# Mutating a minibinder against a Sphingobacterium 2'-5' RNA ligase family protein

The target is a 2'-5' RNA ligase family protein from Sphingobacterium, or possibly one domain of it. The site spans a helix, several strands and their neighbouring loops. A 73-residue minibinder meets it with its second and third helices and a C-terminal tail.

Target sequence: MANPKYGSLMFYPVVHNFKWREHISKVVDPGIEIELNFRPHITILYGFDNSVIDLEWLRIVVNNFVLNNPFSLHAEHVTTFDNNSAVVKIDIIDLNGNLTKLNDILQNEFECNIEYPVYLPHITIGRLLHASNIIEHKQVDVKEFGFCNLNEGIFRYYDGVKNIIDI

Starting binder: SLKEEAKELKAEFDSLNEDERIIFAQTIKLFARRVVRFGLENPGDPEAMKEVEEIYDLFLDIGERYIPPVDGY

Predicted structure:
């Protein structure tokens, strides 16, 4: 659930030969209402305080970090959560730790409200509109969806309400 | 067809100023839900899948800039 006080830094990887929409029926039953992102993203950090965030400084910190610390990510499974706002996601492994390291740096550099003490990176594909419709979790090897190239991407800041800003 | 409807929606979006585009993006979001439903109702149909992919490609820039991402944490 979005909170208008808090924003998120998102990473949108370049996705080649990943046919997730074509194969979504493997993890979502036909009668389930779902909303899909137009481009899958990884949330780097949720919880930035929108009232004080310095977006120019955020851009500097992020760009300096990634210049010297490229990500190395491995995708494993496409799965659904079973909670109040069920999401469809790709579980990923942060092979060189740089995704988690950026998350840590941002938490220390910016004023944030951290709801989840353990950072569990994943690619968000979409969500089920009615979480009560989830009967059974499904998990599918990402290879059933094709291949996902996670080496490059772009950063955007989402203010939790309407503004999506390039970083 | 859904693809024809998508092209009409994109043409309308492209004719709007920035403030109008922010509002109209909600219409595109709701249309995209219909496109996903169409795909889920036609599993394994390659023509249906191609149409879904073409529509999502048509709206990619709009979706990325004007439609709030679906949250996951």
């Amino acid at each position: 659930m979005a909170n208008p006080k808090y924003g998120s830094l998102m990473f949108y990887p370049v996705v080649h030969n990943f046919k997730w929409r074509e194969h979504i029926s493997k993890v979502v039953d036909p009668g389930i209402e779902i909303e899909l992102n137009f481009r899958p993203h990884i949330t780097i950090l949720y919880g930035f305080d929108n009232s004080v965030i310095d977006l120019e400084w955020l851009r500097i910190v992020v760009n300096n970090f990634v210049l010297n610390n490229p990500f190395s990510l491995h995708a494993e499974h496409v799965t659904t959560f079973d909670n109040n706002s069920a999401v469809v996601k790709i579980d990923i492994i942060d092979l060189n730790g740089n995704l988690t390291k950026l998350n840590d740096i941002l938490q220390n550099e910016f004023e944030c409200n951290i709801e989840y003490p353990v950072y569990l990176p994943h690619i968000t594909i979409g969500r089920l509109l009615h979480a009560s419709n989830i009967i059974e979790h499904k998990q599918v090897d990402v290879k059933e969806f094709g291949f996902c190239n996670l080496n490059e991407g772009i950063f955007r800041y989402y203010d939790g309400v309407k503004n999506i800003i390039d970083i | 067809s859904l693809k024809e409807e998508a092209k009409e929606l994109k043409a309308e979006f492209d004719s709007l100023n920035e403030d109008e585009r922010i509002i109209f993006a909600q219409t595109i979001k709701l249309f995209a839900r219909r496109v996903v439903r169409f795909g889920l109702e036609n599993p394994g149909d390659p023509e249906a899948m191609k149409e879904v992919e073409e529509i999502y490609d048509l709206f990619l820039d709009i979706g990325e800039r004007y439609i709030p991402p679906v949250d996951g944490y």

Every structure and change in binding here is computed, not measured. Each candidate carries mutations made on the incumbent, the best design so far, and is compared with it.

## M49->Y and E53->I

On binder helix 3, M49 rests against target E22, and E53 forms a salt bridge with target R21. Of the two designs, the better predicted binder is the incumbent. Y49 reaches both target residues, but I53 only grazes R21. The extra packing probably cannot repay the lost charge pair.

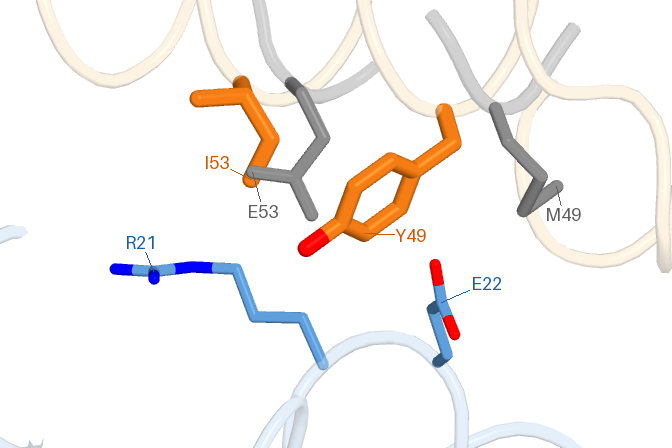
M49->Y and E53->I beside target R21 and E22, with old side chains gray, new ones orange and target residues blue. The close-ups each come from a single predicted structure, whose polar contacts are dashed; a bond that most other predictions lack is treated as absent in the text.

## F59->Y and E64->K

Further along helix 3, F59 lies against target F38, while E64 pairs with target R39 and R156. Binding-wise, this candidate is predicted to be severely impaired. It has no reliable pose to inspect. A lysine facing two arginines is the obvious suspect, though the tyrosine may contribute.

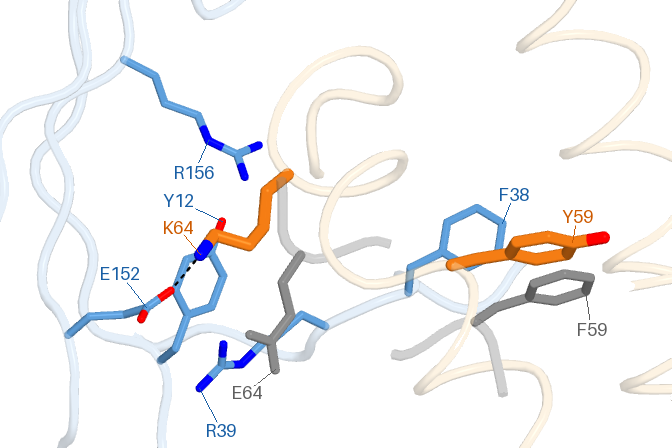
F59->Y and E64->K near target F38, R39 and R156.

## Y56->F and D71->G

Binder Y56, on helix 3, touches target R21 and F38; D71, in the tail, brushes target M1, V87 and T124. I'd call this pair a predicted winner for binding, and it becomes the incumbent.

F56 adds contact with target L36. The G71 backbone hydrogen-bonds to target H41 and T124, and binder G72 gains a backbone bond to target S8. Losing the hydroxyl may suit a greasy patch, and glycine may let the tail settle closer, but the credit cannot be divided.

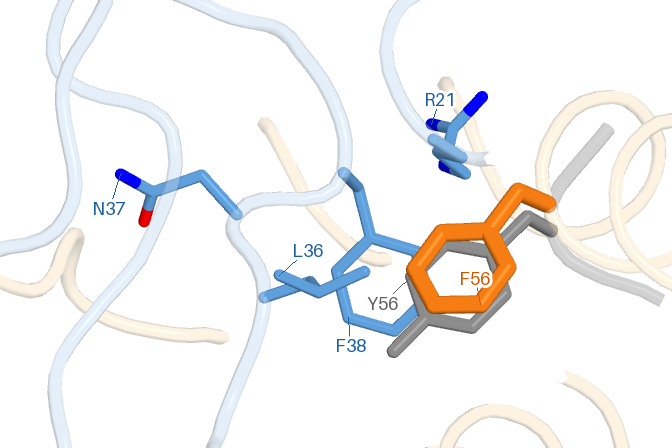
Y56->F among target R21, L36 and F38.

## F56->E and F59->K

Both binder phenylalanines touch target F38, and F56 also meets target R21 and L36. With these mutations, the modelled interaction is strongly disfavoured. No dependable pose emerges, probably because two charges make a poor cover for a hydrophobic patch.

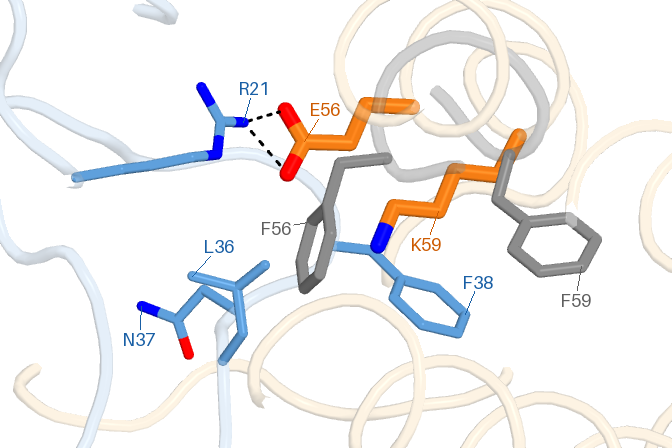
F56->E and F59->K around target R21, L36 and F38.

## F56->Q

Here binder F56 alone changes, at its seat among target R21, L36 and F38. In the computational screen, the mutation is predicted to weaken binding greatly. Glutamine makes only glancing contact with all three. Even an uncharged replacement is costly, which suggests the ring's broad nonpolar surface matters.

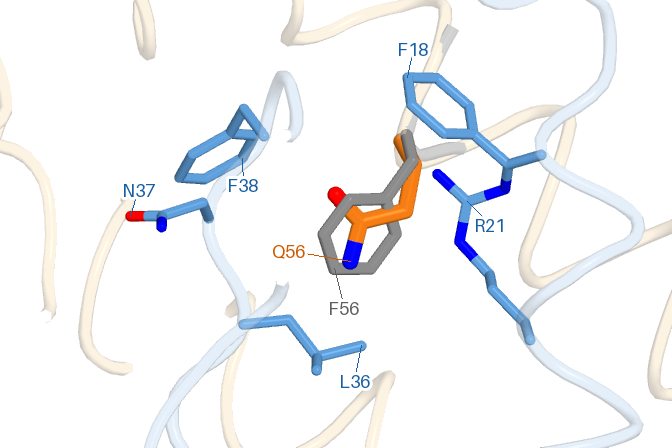
F56->Q beside target R21, L36 and F38.

## F56->D and V70->S

This candidate changes the same ring along with V70, a tail residue that touches target E35, G126 and R127 and bonds to target N37 through its backbone. It looks like a far worse binder than the incumbent in the model.

D56 pairs with target R21 and touches F18, but leaves L36 and F38, while binder E53 loses R21. S70 gains a hydrogen bond to target E35 and gives up G126. The new polar contacts apparently cannot replace the nonpolar packing.

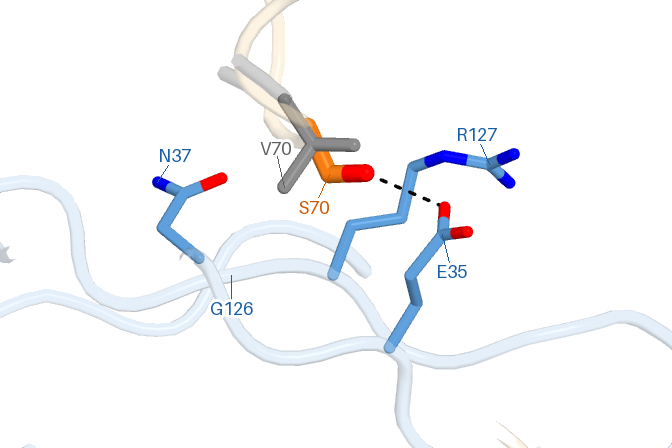
V70->S near target E35, N37, G126 and R127.

## R37->Y and P68->W

Binder R37, on helix 2, forms a salt bridge with target E33, and P68 in the tail leans on target Y158. Between this candidate and the incumbent, the prediction prefers the incumbent.

W68 spreads across target Y158 and G160 through I164, with a hydrogen bond to the V161 backbone, but Y37 finds no stable partner. Losing the salt bridge or the proline's stiffness may outweigh the larger footprint.

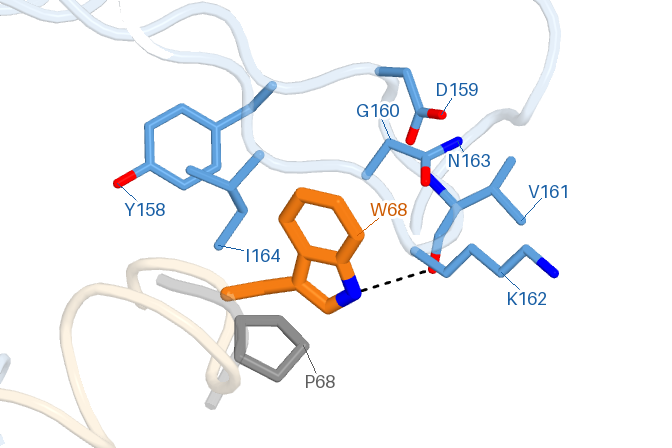
P68->W along target Y158 to I164.

## P43->E

Binder P43 sits in the loop between helices 2 and 3, only just reaching target S25. For binding, the candidate is predicted to be impaired.

E43 hydrogen-bonds to S25, and binder Y73 picks up target Y158. However, binder L40 loses target I24, and G72 loses its bond to target S8. Proline may be holding the loop in a useful shape.

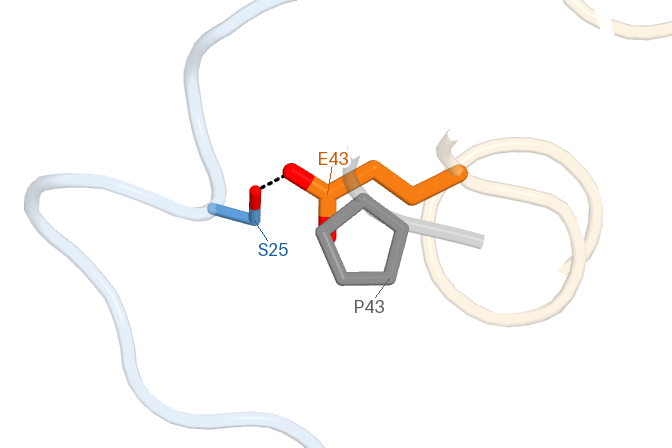
P43->E next to target S25.

## L60->I

Binder L60, on helix 3, lies against target R39. I'd call this mutation about neutral for predicted binding, so the incumbent stays. Isoleucine keeps the contact, suggesting that either branching pattern fits.

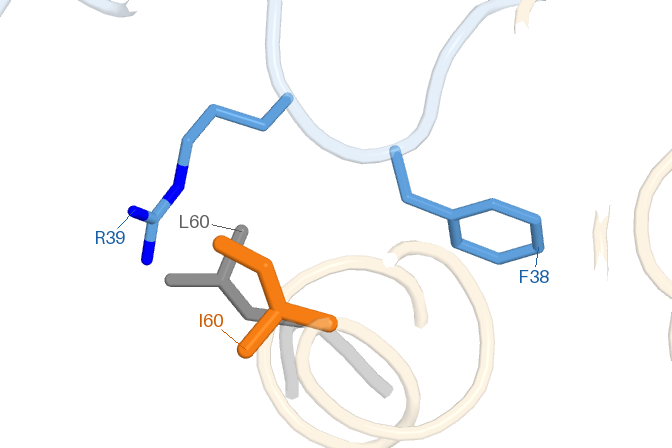
L60->I near target F38 and R39.

## R33->I

On binder helix 2, R33 forms a salt bridge with target E35 and touches target L129. With isoleucine here, the interaction is predicted to be favoured, and this candidate takes over as incumbent.

I33 sits against both E35 and L129, with no charge pair. A compact hydrophobic side chain plausibly suits the leucine better, and an exposed salt bridge is often worth little because water competes for both partners.

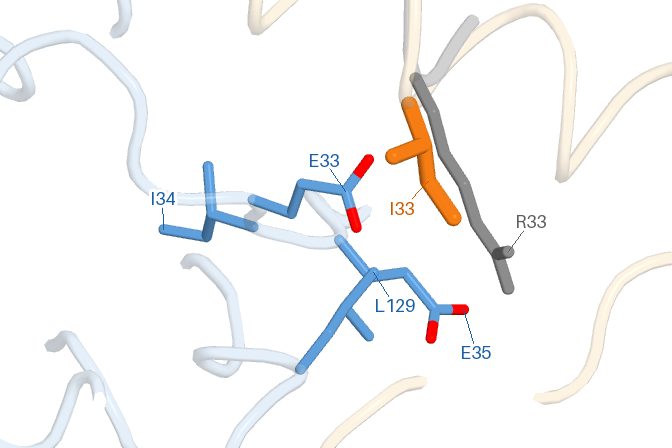
R33->I beside target E35 and L129.

## E53->Q and F56->M

Binder E53 and F56 share target R21, the first through a salt bridge, and F56 also covers target L36 and F38. The screen predicts that this pair weakens binding.

Q53 hydrogen-bonds to R21 and touches target N17, while M56 retains R21 and F38 but misses L36. Each mutation preserves only part of the old interaction, so either could be responsible.

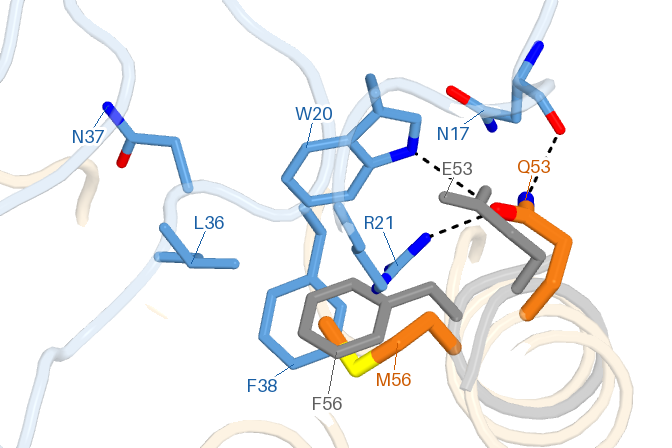
E53->Q and F56->M near target N17, R21, L36 and F38.

## K29->L and V36->I

On binder helix 2, K29 touches target E35, and V36 fits against target I34 and L36. As modelled, the candidate looks like a much worse binder than the incumbent.

Both new residues keep those partners, although binder I33 loses E35 and Y73 gains target Y116. The contacts hardly explain so large a drop. Removing a positive charge near E35 and crowding position 36 are both possibilities.

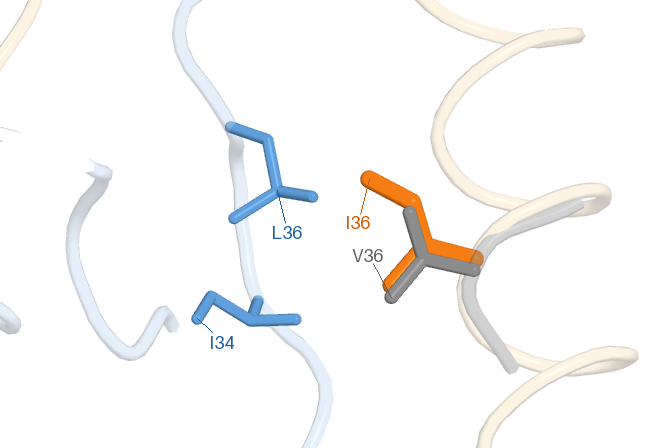
V36->I against target I34 and L36.

## M49->Q and F59->Q

Binder M49 contacts target E22, and F59 contacts target F38. Of the candidate and the incumbent, the incumbent is expected to bind better. Q49 still reaches E22, but Q59 scarcely meets F38, and binder I33 slips off target E35. Lost aromatic packing is a likely cause.

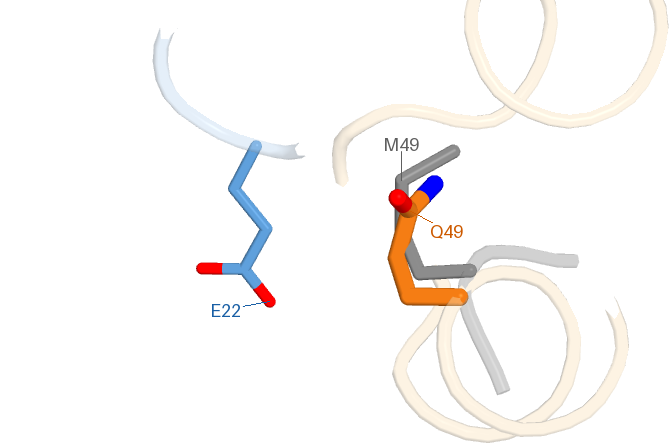
M49->Q next to target E22.

## M49->Q

Now binder M49, over target E22, changes by itself. Binding-wise, the prediction is essentially unchanged, and the incumbent remains. Q49 only skims E22, so that contact seems dispensable. This also points to F59->Q as the main cost in the previous candidate.

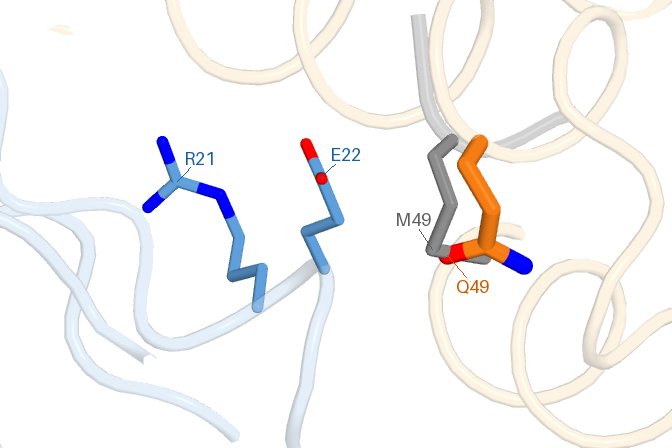
M49->Q beside target R21 and E22.

## E53->S and P69->I

Binder E53 pairs with target R21, while P69 in the tail nestles against target M10, Y158 and I164. I'd call this combination a predicted loser for binding.

S53 leaves R21 for target F18. I69 keeps the proline's partners, but binder P68 loses Y158. The missing salt bridge fits the earlier candidates that replace E53, though a looser tail could also matter.

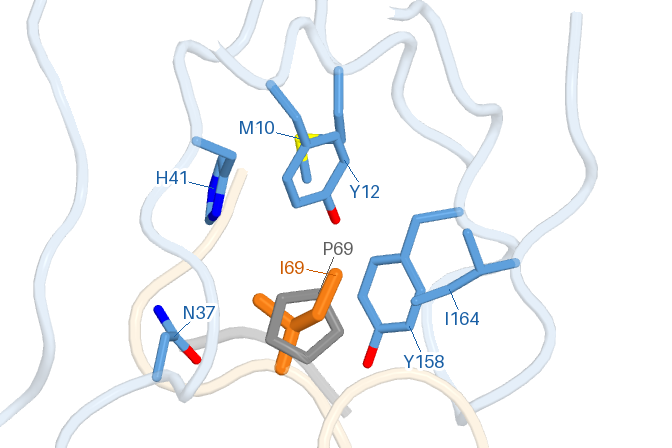
P69->I among target M10, Y158 and I164.

## I33->L and L40->Y

On binder helix 2, I33 touches target E35 and L129, and L40 rests on target I24, S25 and V28. Under these mutations, the computed interaction is heavily disfavoured.

L33 loses L129, and Y40 trades S25 and V28 for target I34. Binder K29 and L60 also lose target E35 and F38, respectively. Tyrosine may be too bulky and shift the binder, but neither mutation is tested alone.

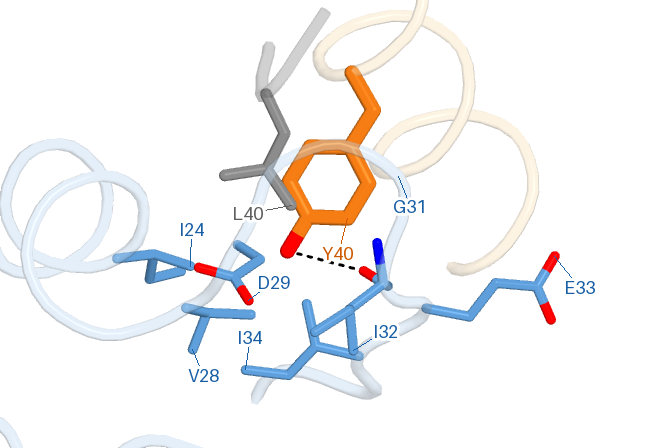
L40->Y near target I24, V28 and I34.

## K29->R and A32->S

Also on binder helix 2, K29 lies against target E35 and A32 against target F38. The screen predicts stronger binding for this pair, making it the new incumbent.

R29 forms a salt bridge with E35, which the lysine has in the starting design but lacks just before this mutation. S32 keeps the F38 contact. Arginine's reach and forked, charged tip offer a reasonable explanation, although serine may help too.

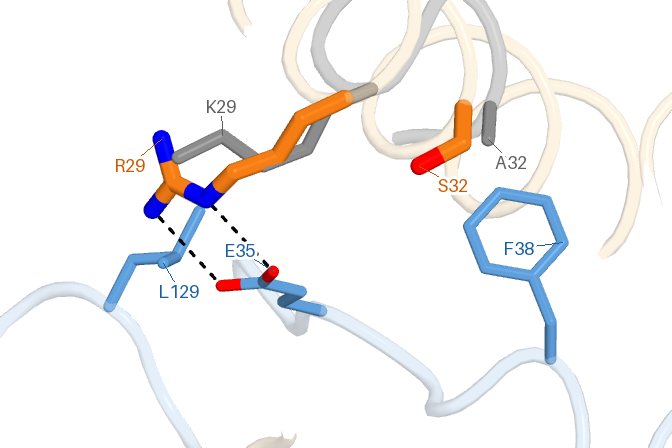
K29->R and A32->S near target E35 and F38.

## E64->R and R65->E

At the end of binder helix 3, E64 pairs with target R39 and R156, while R65 lightly touches target K162 and I164. With the charges swapped, the candidate looks like a far worse binder in the prediction.

E65 gains a salt bridge to R156, but R64 sits close to both target arginines. Repulsion there probably dominates, consistent with the candidate carrying E64->K.

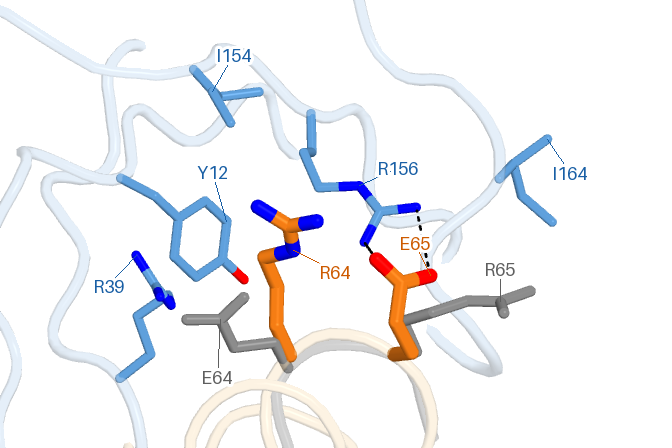
E64->R and R65->E near target R39 and R156.

## The final design

The best design overall carries K29->R, A32->S, R33->I, Y56->F and D71->G. It is predicted to bind far better than the start, with a confidently modelled interface.

Final binder: SLKEEAKELKAEFDSLNEDERIIFAQTIRLFSIRVVRFGLENPGDPEAMKEVEEIFDLFLDIGERYIPPVGGY

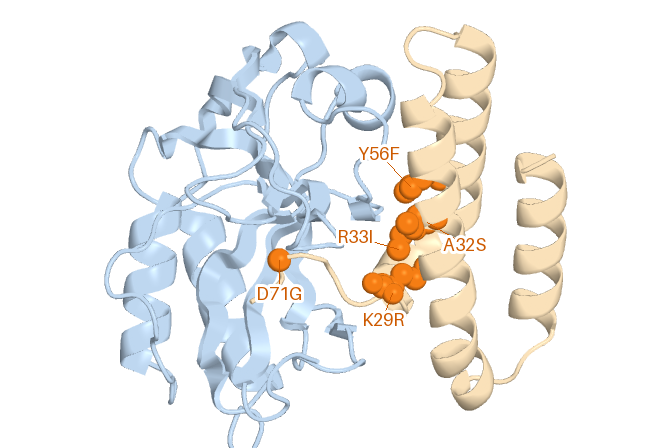
The final complex, with the target pale blue, the binder pale orange and side chains that differ from the start as orange spheres.

## What this target wants

The predictions favour a hydrophobic centre around target L36 and F38. Binder F56 has the clearest support, since glutamine alone causes a large predicted loss, and F59 appears to need its ring too. Position 60 accepts leucine or isoleucine. On binder helix 2, isoleucine beats arginine at 33, beside target L129. V36 and L40 are best kept, although the evidence against larger residues comes from paired mutations.

Around that centre, the predictions favour complementary charges: binder E64 facing target R39 and R156, E53 facing R21, R29 facing E35, and R37 facing E33. These preferences also rest on paired mutations. Binder position 49 is more forgiving and tolerates glutamine.

In the binder's loops, the favoured design keeps P43, P68, P69 and V70, with glycine at 71 and backbone hydrogen bonds from the tail to target N37 and S8.

The predictions argue against polar replacements for the two central rings and against positive charge at binder position 64. They also caution against chasing an extra hydrogen bond or a bigger contact patch at the expense of packing and charge pairs already in place.